Engineer: The target is a chorismate mutase domain-containing protein: MRSGTSVRGKITSVSTSDDRPGAGSPFEPHAYGLDVDVDALPDDIEVLRREIDRMDALILAAIKQRSAVSKKIGRTRMASGGPRLVHSREVKVLERFSDLGQEGHTLAMLLLRLGRGPLGR

The starting minibinder is: MSAANKRFAKFLLKEVKILFKELKIIQKAKLSKLEREYGFDQVENLASLTEILAKKFKMPDKVFKAVEKFLKALEKAIKAS

In silico complex, binder last:
Amino acid sequence: MRSGTSVRGKITSVSTSDDRPGAGSPFEPHAYGLDVDVDALPDDIEVLRREIDRMDALILAAIKQRSAVSKKIGRTRMASGGPRLVHSREVKVLERFSDLGQEGHTLAMLLLRLGRGPLGR
Amino acid sequence: MSAANKRFAKFLLKEVKILFKELKIIQKAKLSKLEREYGFDQVENLASLTEILAKKFKMPDKVFKAVEKFLKALEKAIKAS
Repeated sequence: MRSGTSVRGKITSVSTSDDRPGAGSPFEPHAYGLDVDVDALPDDIEVLRREIDRMDALILAAIKQRSAVSKKIGRTRMASGGPRLVHSREVKVLERFSDLGQEGHTLAMLLLRLGRGPLGR
Repeated sequence: MSAANKRFAKFLLKEVKILFKELKIIQKAKLSKLEREYGFDQVENLASLTEILAKKFKMPDKVFKAVEKFLKALEKAIKAS
């Protein structure tokens, strides 16, 4: 017999199942708690600091993962001997951060540097 | 020029200084052919991004001149490699 969760599954799994497969799945801010209405947060410094701490943890984890993937891309390109590319993915990274203005471009450049492997490998 | 633009021009000039340091490392390190090509591609790409930003925010001529100087040095390094 299948696990008998059909009734509970209808109530719960309809909202949490992968029936929305990842075909073209965009970033989902709600899944990471990034859709919080800041104006609805309490006017309590301790509460607001905990939210900042949560955001910092998410940002740091994402930066570390991005850096690791970027370094793997570099190792893969060096191993494959692929042709020198004129096209730059980094222009697209720049554009993703343009909503933050000049400081967004500074951040994007720092992320690009952070994802490079050690020089002289 | 606004304070923000002055800070950004300074940031871009610093980026070019870093690119020159990286180019010297690429030229002096014992690198495989693929590693050297990758290094040249990376510094060229960052220089191009620096120029794109300099154009977008209408940076002073010194920023453009710094990028041009770097690209000439890169071309010489590629030819010598």

All structures and binding changes here come from computation, and none is measured.

With the starting design as the template, is E44D/I78H beneficial, detrimental or neutral?

Analyst: Neutral, by prediction. Binder position 44 in helix 2 and position 78 in helix 3 make no steady target contact before or after. The salt bridge from binder Asp41 to target Arg77 disappears at no apparent cost. The template stays.

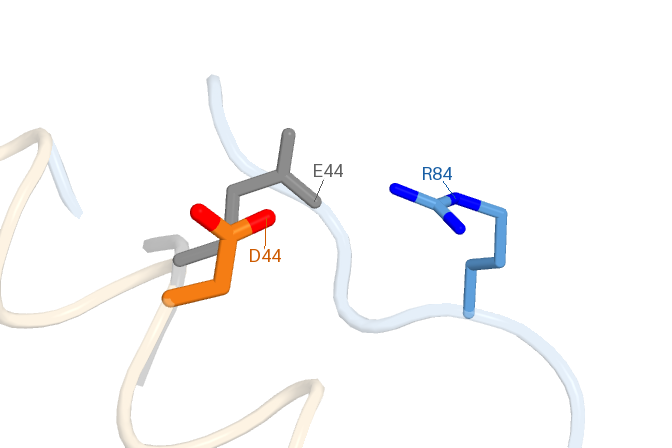
E44D near target Arg84, with the old side chain gray, the new one orange and target residues blue. These views use one predicted model apiece and draw its polar contacts as dashes; some don't hold up in repeat predictions, and the text doesn't count them.

Engineer: Does L34R reduce the binder's hold on the target?

Analyst: No, the predicted hold is about the same, so it is not kept. In binder helix 2, Leu34 rests against target Met78 and Gly81. Arginine keeps the Gly81 contact and hydrogen-bonds to the backbone of target Met78 and Ala79, perhaps an even trade of packing for polar bonds. The binder's Asp41 bridge is again lost.

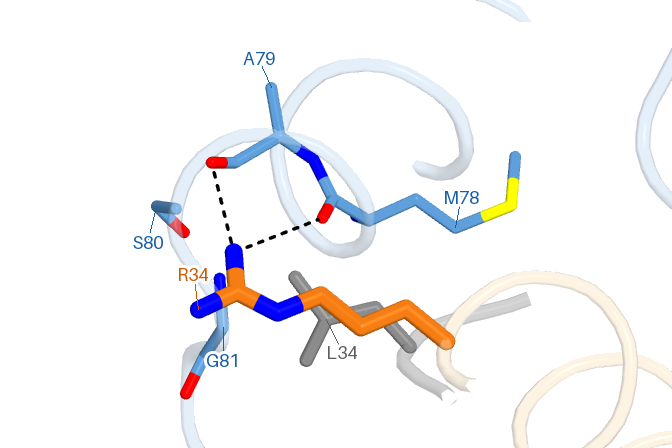
L34R beside target Met78, Ala79, Ser80 and Gly81.

Engineer: What is your verdict on E35V: a help, a hindrance or neither?

Analyst: A large hindrance to predicted binding. Binder Glu35, in helix 2, lies against target Met78, and the mutant cannot be placed reliably on the target. Valine's shorter reach and poorer fit to helices might matter, but there are no new contacts to judge from.

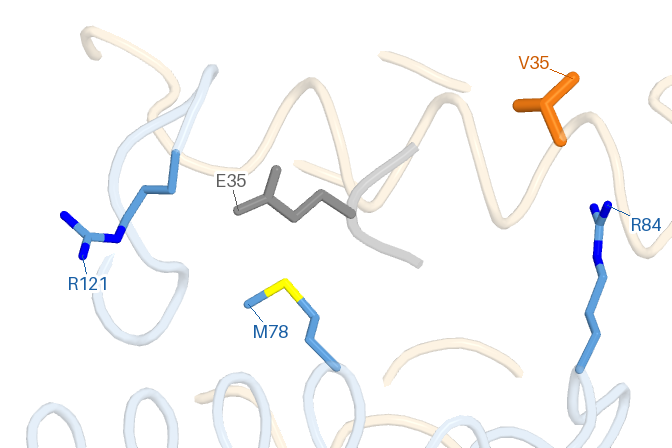
E35V overlaid on the template's pose, with target Met78, Arg84 and Arg121.

Engineer: Which label fits F11H/I25Y?

Analyst: Neutral in the model. In binder helix 1, histidine gives up Phe11's packing against target Thr106 and Met109. Tyr25, unlike the isoleucine, meets target Leu119 and hydrogen-bonds to its backbone. With other contacts also shifting, gains and losses may cancel.

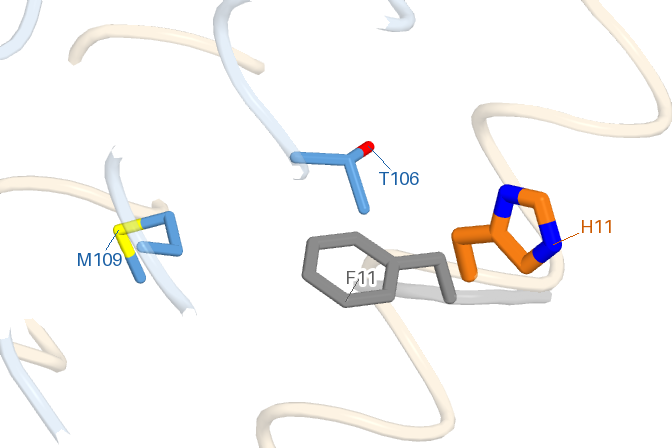
F11H with target Thr106 and Met109.

Engineer: Does I25M/K56L loosen the hold?

Analyst: Yes, the predicted hold is far weaker, with no trustworthy bound arrangement. Binder Ile25 has no steady contact in the template, while Lys56 in helix 2 hydrogen-bonds to target His105. Leucine cannot make that side-chain bond, a plausible cause, though the replacements are not separated.

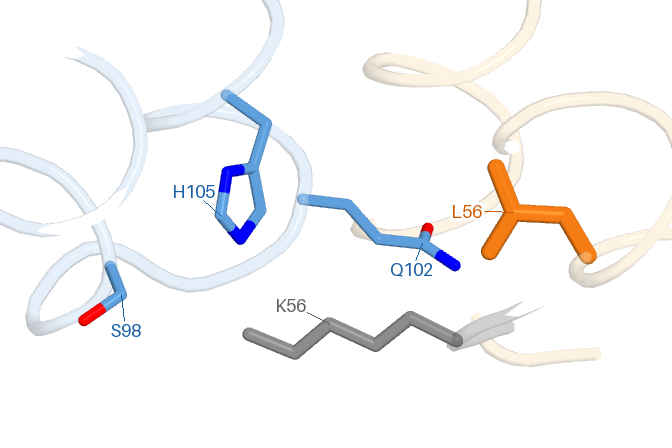
K56L overlaid on the template's pose, with target Ser98, Gln102 and His105.

Engineer: Is L34K/D41E a help, a hindrance or neither?

Analyst: Neither, as predicted. Binder Lys34 only grazes the target patch where leucine sits. Glu41, also in helix 2, preserves the salt bridge to target Arg77 and adds contact with Arg84, while binder Asn45 loses its hydrogen bond to target Glu90.

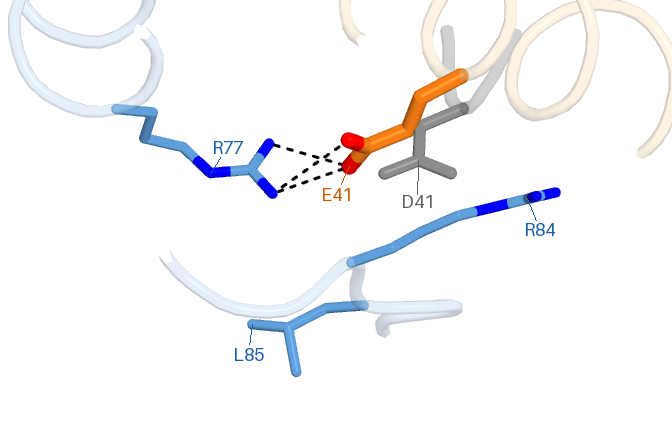
D41E with target Arg77, Arg84 and Leu85.

Engineer: How would you classify L34F?

Analyst: Neutral for computed binding. The ring keeps leucine's contacts with target Met78 and Gly81 and adds Ser80, while the binder's Asn45 hydrogen bond drops out. Position 34 seems to accept both hydrophobic and long basic side chains. The starting design is still the template.

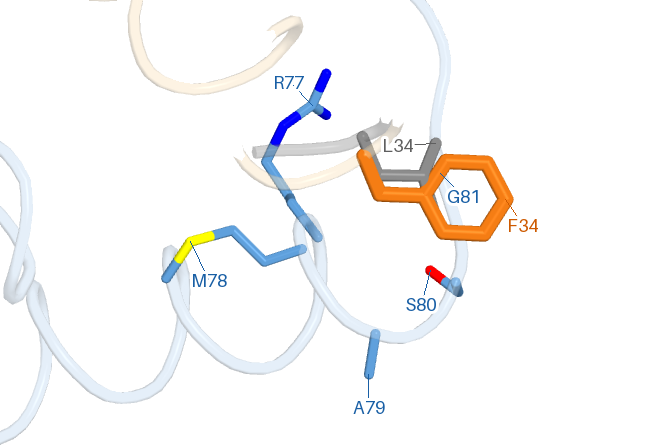
L34F with the target stretch from Arg77 to Gly81.

Engineer: Does Q42I/N45D weaken the hold?

Analyst: Yes, the modelled hold is reduced. In binder helix 2, Ile42 lies against target Arg116 as glutamine does. Asp45, however, replaces a hydrogen bond to target Glu90 with a negative charge close to that acid. Repulsion is a likely explanation, although the replacements come together and the binder's Asp41 bridge also goes.

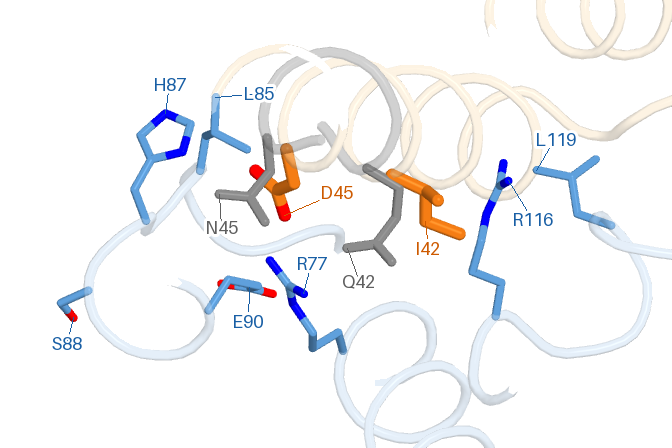
Q42I/N45D with target residues including His87, Glu90 and Arg116.

Engineer: What is the verdict on E22A/L53I?

Analyst: A predicted hindrance. Binder Glu22 in helix 1 forms salt bridges with target Arg113 and Arg116, and binder Leu53 in helix 2 nestles against target Leu94 and His105. Alanine removes the charge and isoleucine alters the shape. Either could matter, but the mutant's placement is too uncertain to tell.

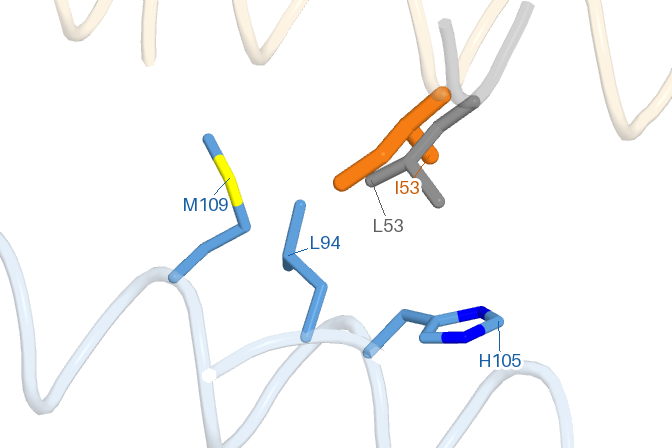
L53I with target Leu94, His105 and Met109.

Engineer: Is A29K/Y38D beneficial, detrimental or neutral?

Analyst: Beneficial in the prediction, and this mutant becomes the template. In binder helix 2, Tyr38 leans on target Gly74, Arg77 and Met78. Aspartate keeps the Met78 contact and takes over the Arg77 salt bridge from binder Asp41. In the binder's loop, Lys29 brushes target Leu119 and Arg121, where alanine has no steady contact. Binder Ser48 also gains a hydrogen bond to target His87. The new charge pairing may be responsible, but neither replacement is isolated.

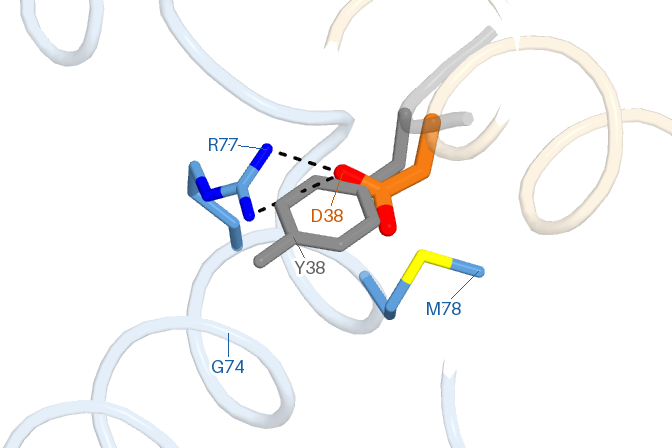
Y38D with target Gly74, Arg77 and Met78.

Engineer: On that template, does R7N/F8S reduce the hold?

Analyst: Yes, it is expected to weaken. In binder helix 1, Asn7 lacks arginine's salt bridge to target Glu103. Ser8 hydrogen-bonds to target Gln102, but gives up the ring's packing against Gln102 and His105. Salt bridges from binder Asp38 and Asp41 vanish too. A small polar contact apparently cannot cover these losses.

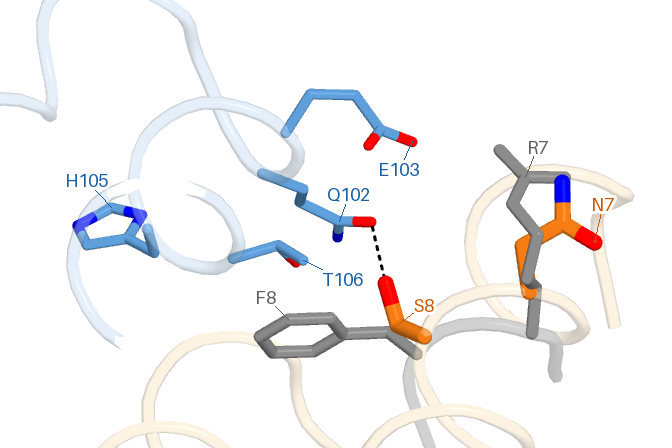
R7N/F8S with target Gln102, Glu103, His105 and Thr106.

Engineer: Does Q42E/L49W help, hinder or do neither?

Analyst: It greatly hinders predicted binding, even though binder Glu42 gains a salt bridge to target Arg116. Binder Leu49, in helix 2, fits among target His87, Glu90, Val91, Leu94 and Met109, and tryptophan retains only Val91 and Leu94. Its binder neighbours Ser48 and Leu53 lose contacts as well. The ring may be too bulky here, though a cost from Q42E cannot be excluded.

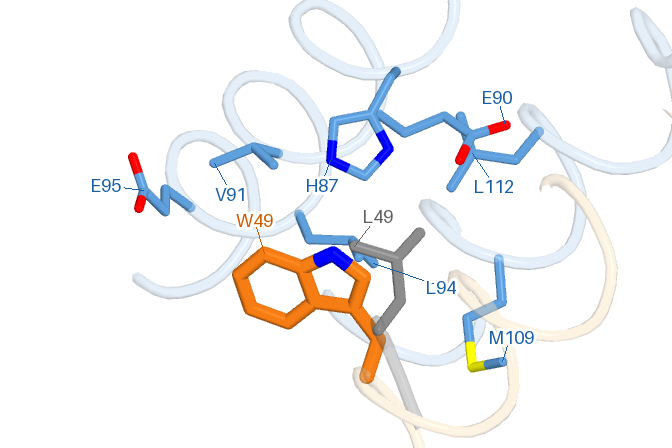
L49W with target residues including His87, Glu90, Val91, Leu94 and Met109.

Engineer: Which label does E22N get?

Analyst: Detrimental, by prediction. In this template, binder Glu22 pairs with target Arg113, whereas the shorter, uncharged asparagine finds no steady partner. Packing shifts elsewhere along binder helix 1, but the simplest inference is that position 22 needs glutamate's charge, its reach or both.

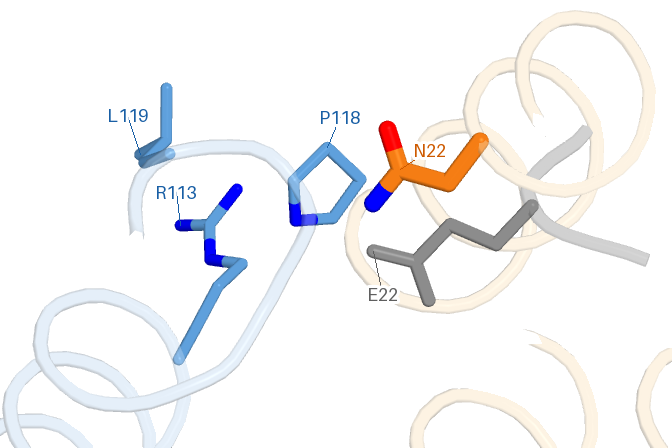
E22N with target Arg113, Pro118 and Leu119.

Engineer: Does F57M lessen the hold?

Analyst: Yes, the computed hold is reduced. At this helix 2 position, methionine touches target Gln102 and His105 just as phenylalanine does. However, binder Lys56 loses its hydrogen bond to target His105, and binder Glu15 its contact with target Met109. A flat ring may support this patch better than a flexible chain.

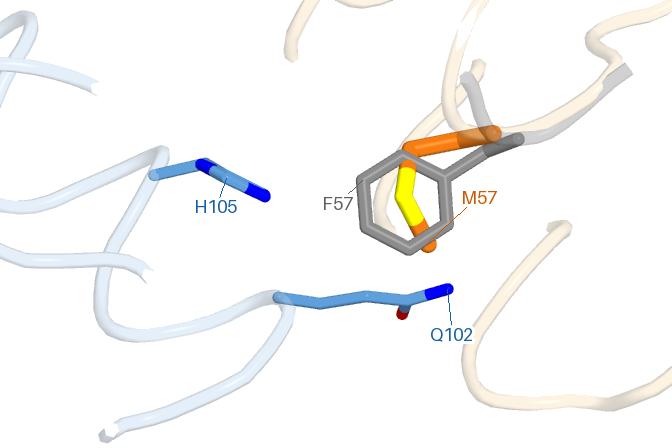
F57M with target Gln102 and His105.

Engineer: And your verdict on D38E?

Analyst: A hindrance in the model, so binder Asp38 stays. Glutamate keeps both the salt bridge to target Arg77 and the contact with Met78, and also reaches target Pro118. The contacts do not explain the decline.

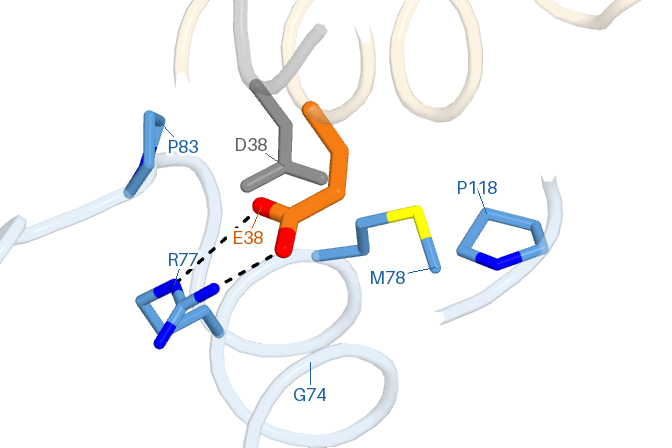
D38E with target residues including Arg77, Met78 and Pro118.

Engineer: How would you classify L19P/F57W?

Analyst: Beneficial for predicted binding, and both replacements enter the template. Binder Trp57 keeps phenylalanine's contacts, extends to target Gly101 and hydrogen-bonds to target His105, against which binder Lys56 now packs instead of bonding. In binder helix 1, proline loses Leu19's faint touch on target Arg113, and binder Glu22 switches its salt bridge from target Arg113 to Arg121. The larger ring with its hydrogen-bond donor looks the likelier source of the gain, but this pair alone cannot establish that.

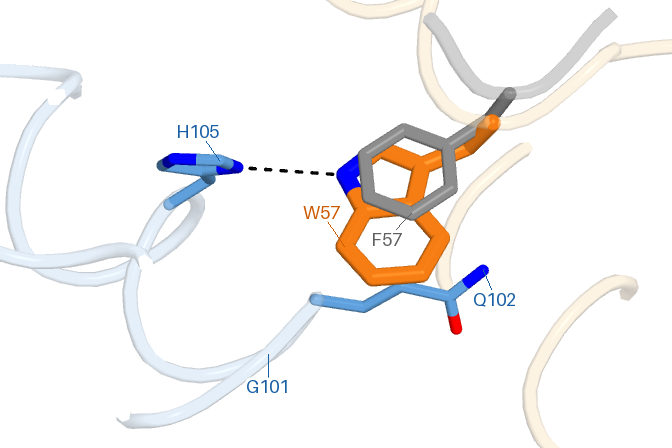
F57W with target Gly101, Gln102 and His105.

Engineer: Does N5V/F8N reduce the hold?

Analyst: Yes, the predicted hold falls sharply, and no dependable pose emerges. In the template's helix 1, Asn5 hydrogen-bonds to target Gln102, while binder Phe8 covers target Gln102, His105 and Thr106. Valine's side chain cannot make that bond and asparagine lacks the ring, so this end of the helix may lose its anchorage.

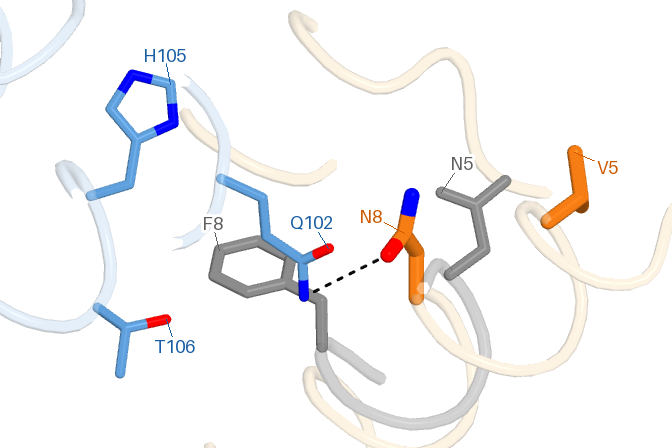
N5V/F8N with target Gln102, His105 and Thr106.

Engineer: Is P19L a help, a hindrance or neither?

Analyst: A predicted help, and it is carried forward. The restored binder Leu19 only skims target Arg113, where proline has no steady contact, but binder Glu22 regains its salt bridge to that arginine and binder Glu15 packs against it. Proline lacks the backbone hydrogen a helix needs, so leucine probably steadies helix 1. This also points to F57W as the source of the earlier pair's gain.

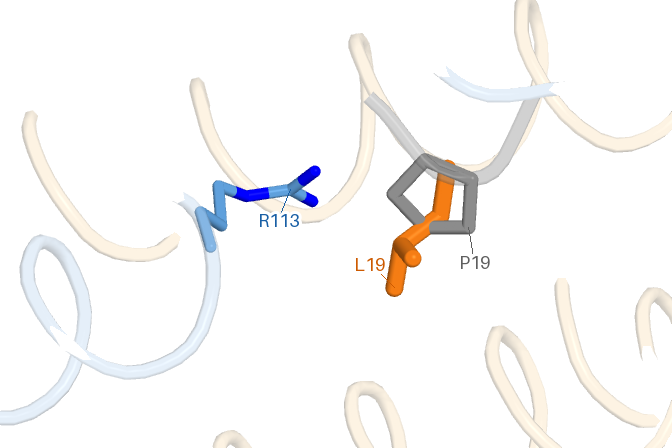
P19L with target Arg113.

Engineer: Which design ranks best overall?

Analyst: The one carrying A29K/Y38D/F57W, predicted to bind far better than the start, with a confidently modelled interface: MSAANKRFAKFLLKEVKILFKELKIIQKKKLSKLEREDGFDQVENLASLTEILAKKWKMPDKVFKAVEKFLKALEKAIKAS

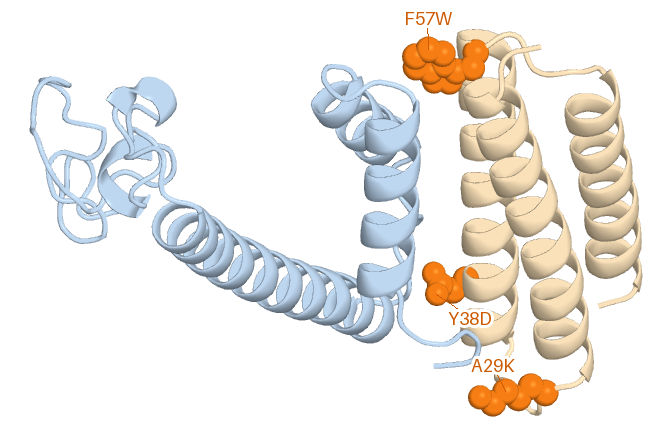
The whole final complex, with the target pale blue, the binder pale orange and the side chains of A29K/Y38D/F57W as orange spheres.

Engineer: What does this target want from a binder?

Analyst: The predictions favor acids facing the target's arginines: binder Glu15 and Glu22 at Arg113, Asp38 at Arg77, and Asp41 at Arg84. Charge is not everything, since aspartate outranks glutamate at position 38.

They also favor aromatic rings around target Gln102 and His105. That means binder Phe8, alongside hydrogen-bonding Asn5, and at position 57 tryptophan ahead of phenylalanine, with methionine behind both. Binder Leu49 and Leu53 cover the hydrophobic surface around target Leu94 and Met109, neutral Asn45 suits target Glu90, and binder Glu35 is worth keeping against target Met78. Binder position 34 is comparatively forgiving.

The predictions argue against binder proline at 19, asparagine at 22 and valine at 35. Less certainly, because the evidence comes from paired replacements, they discourage small polar residues at 8, an acid at 45 and a bulky ring at 49.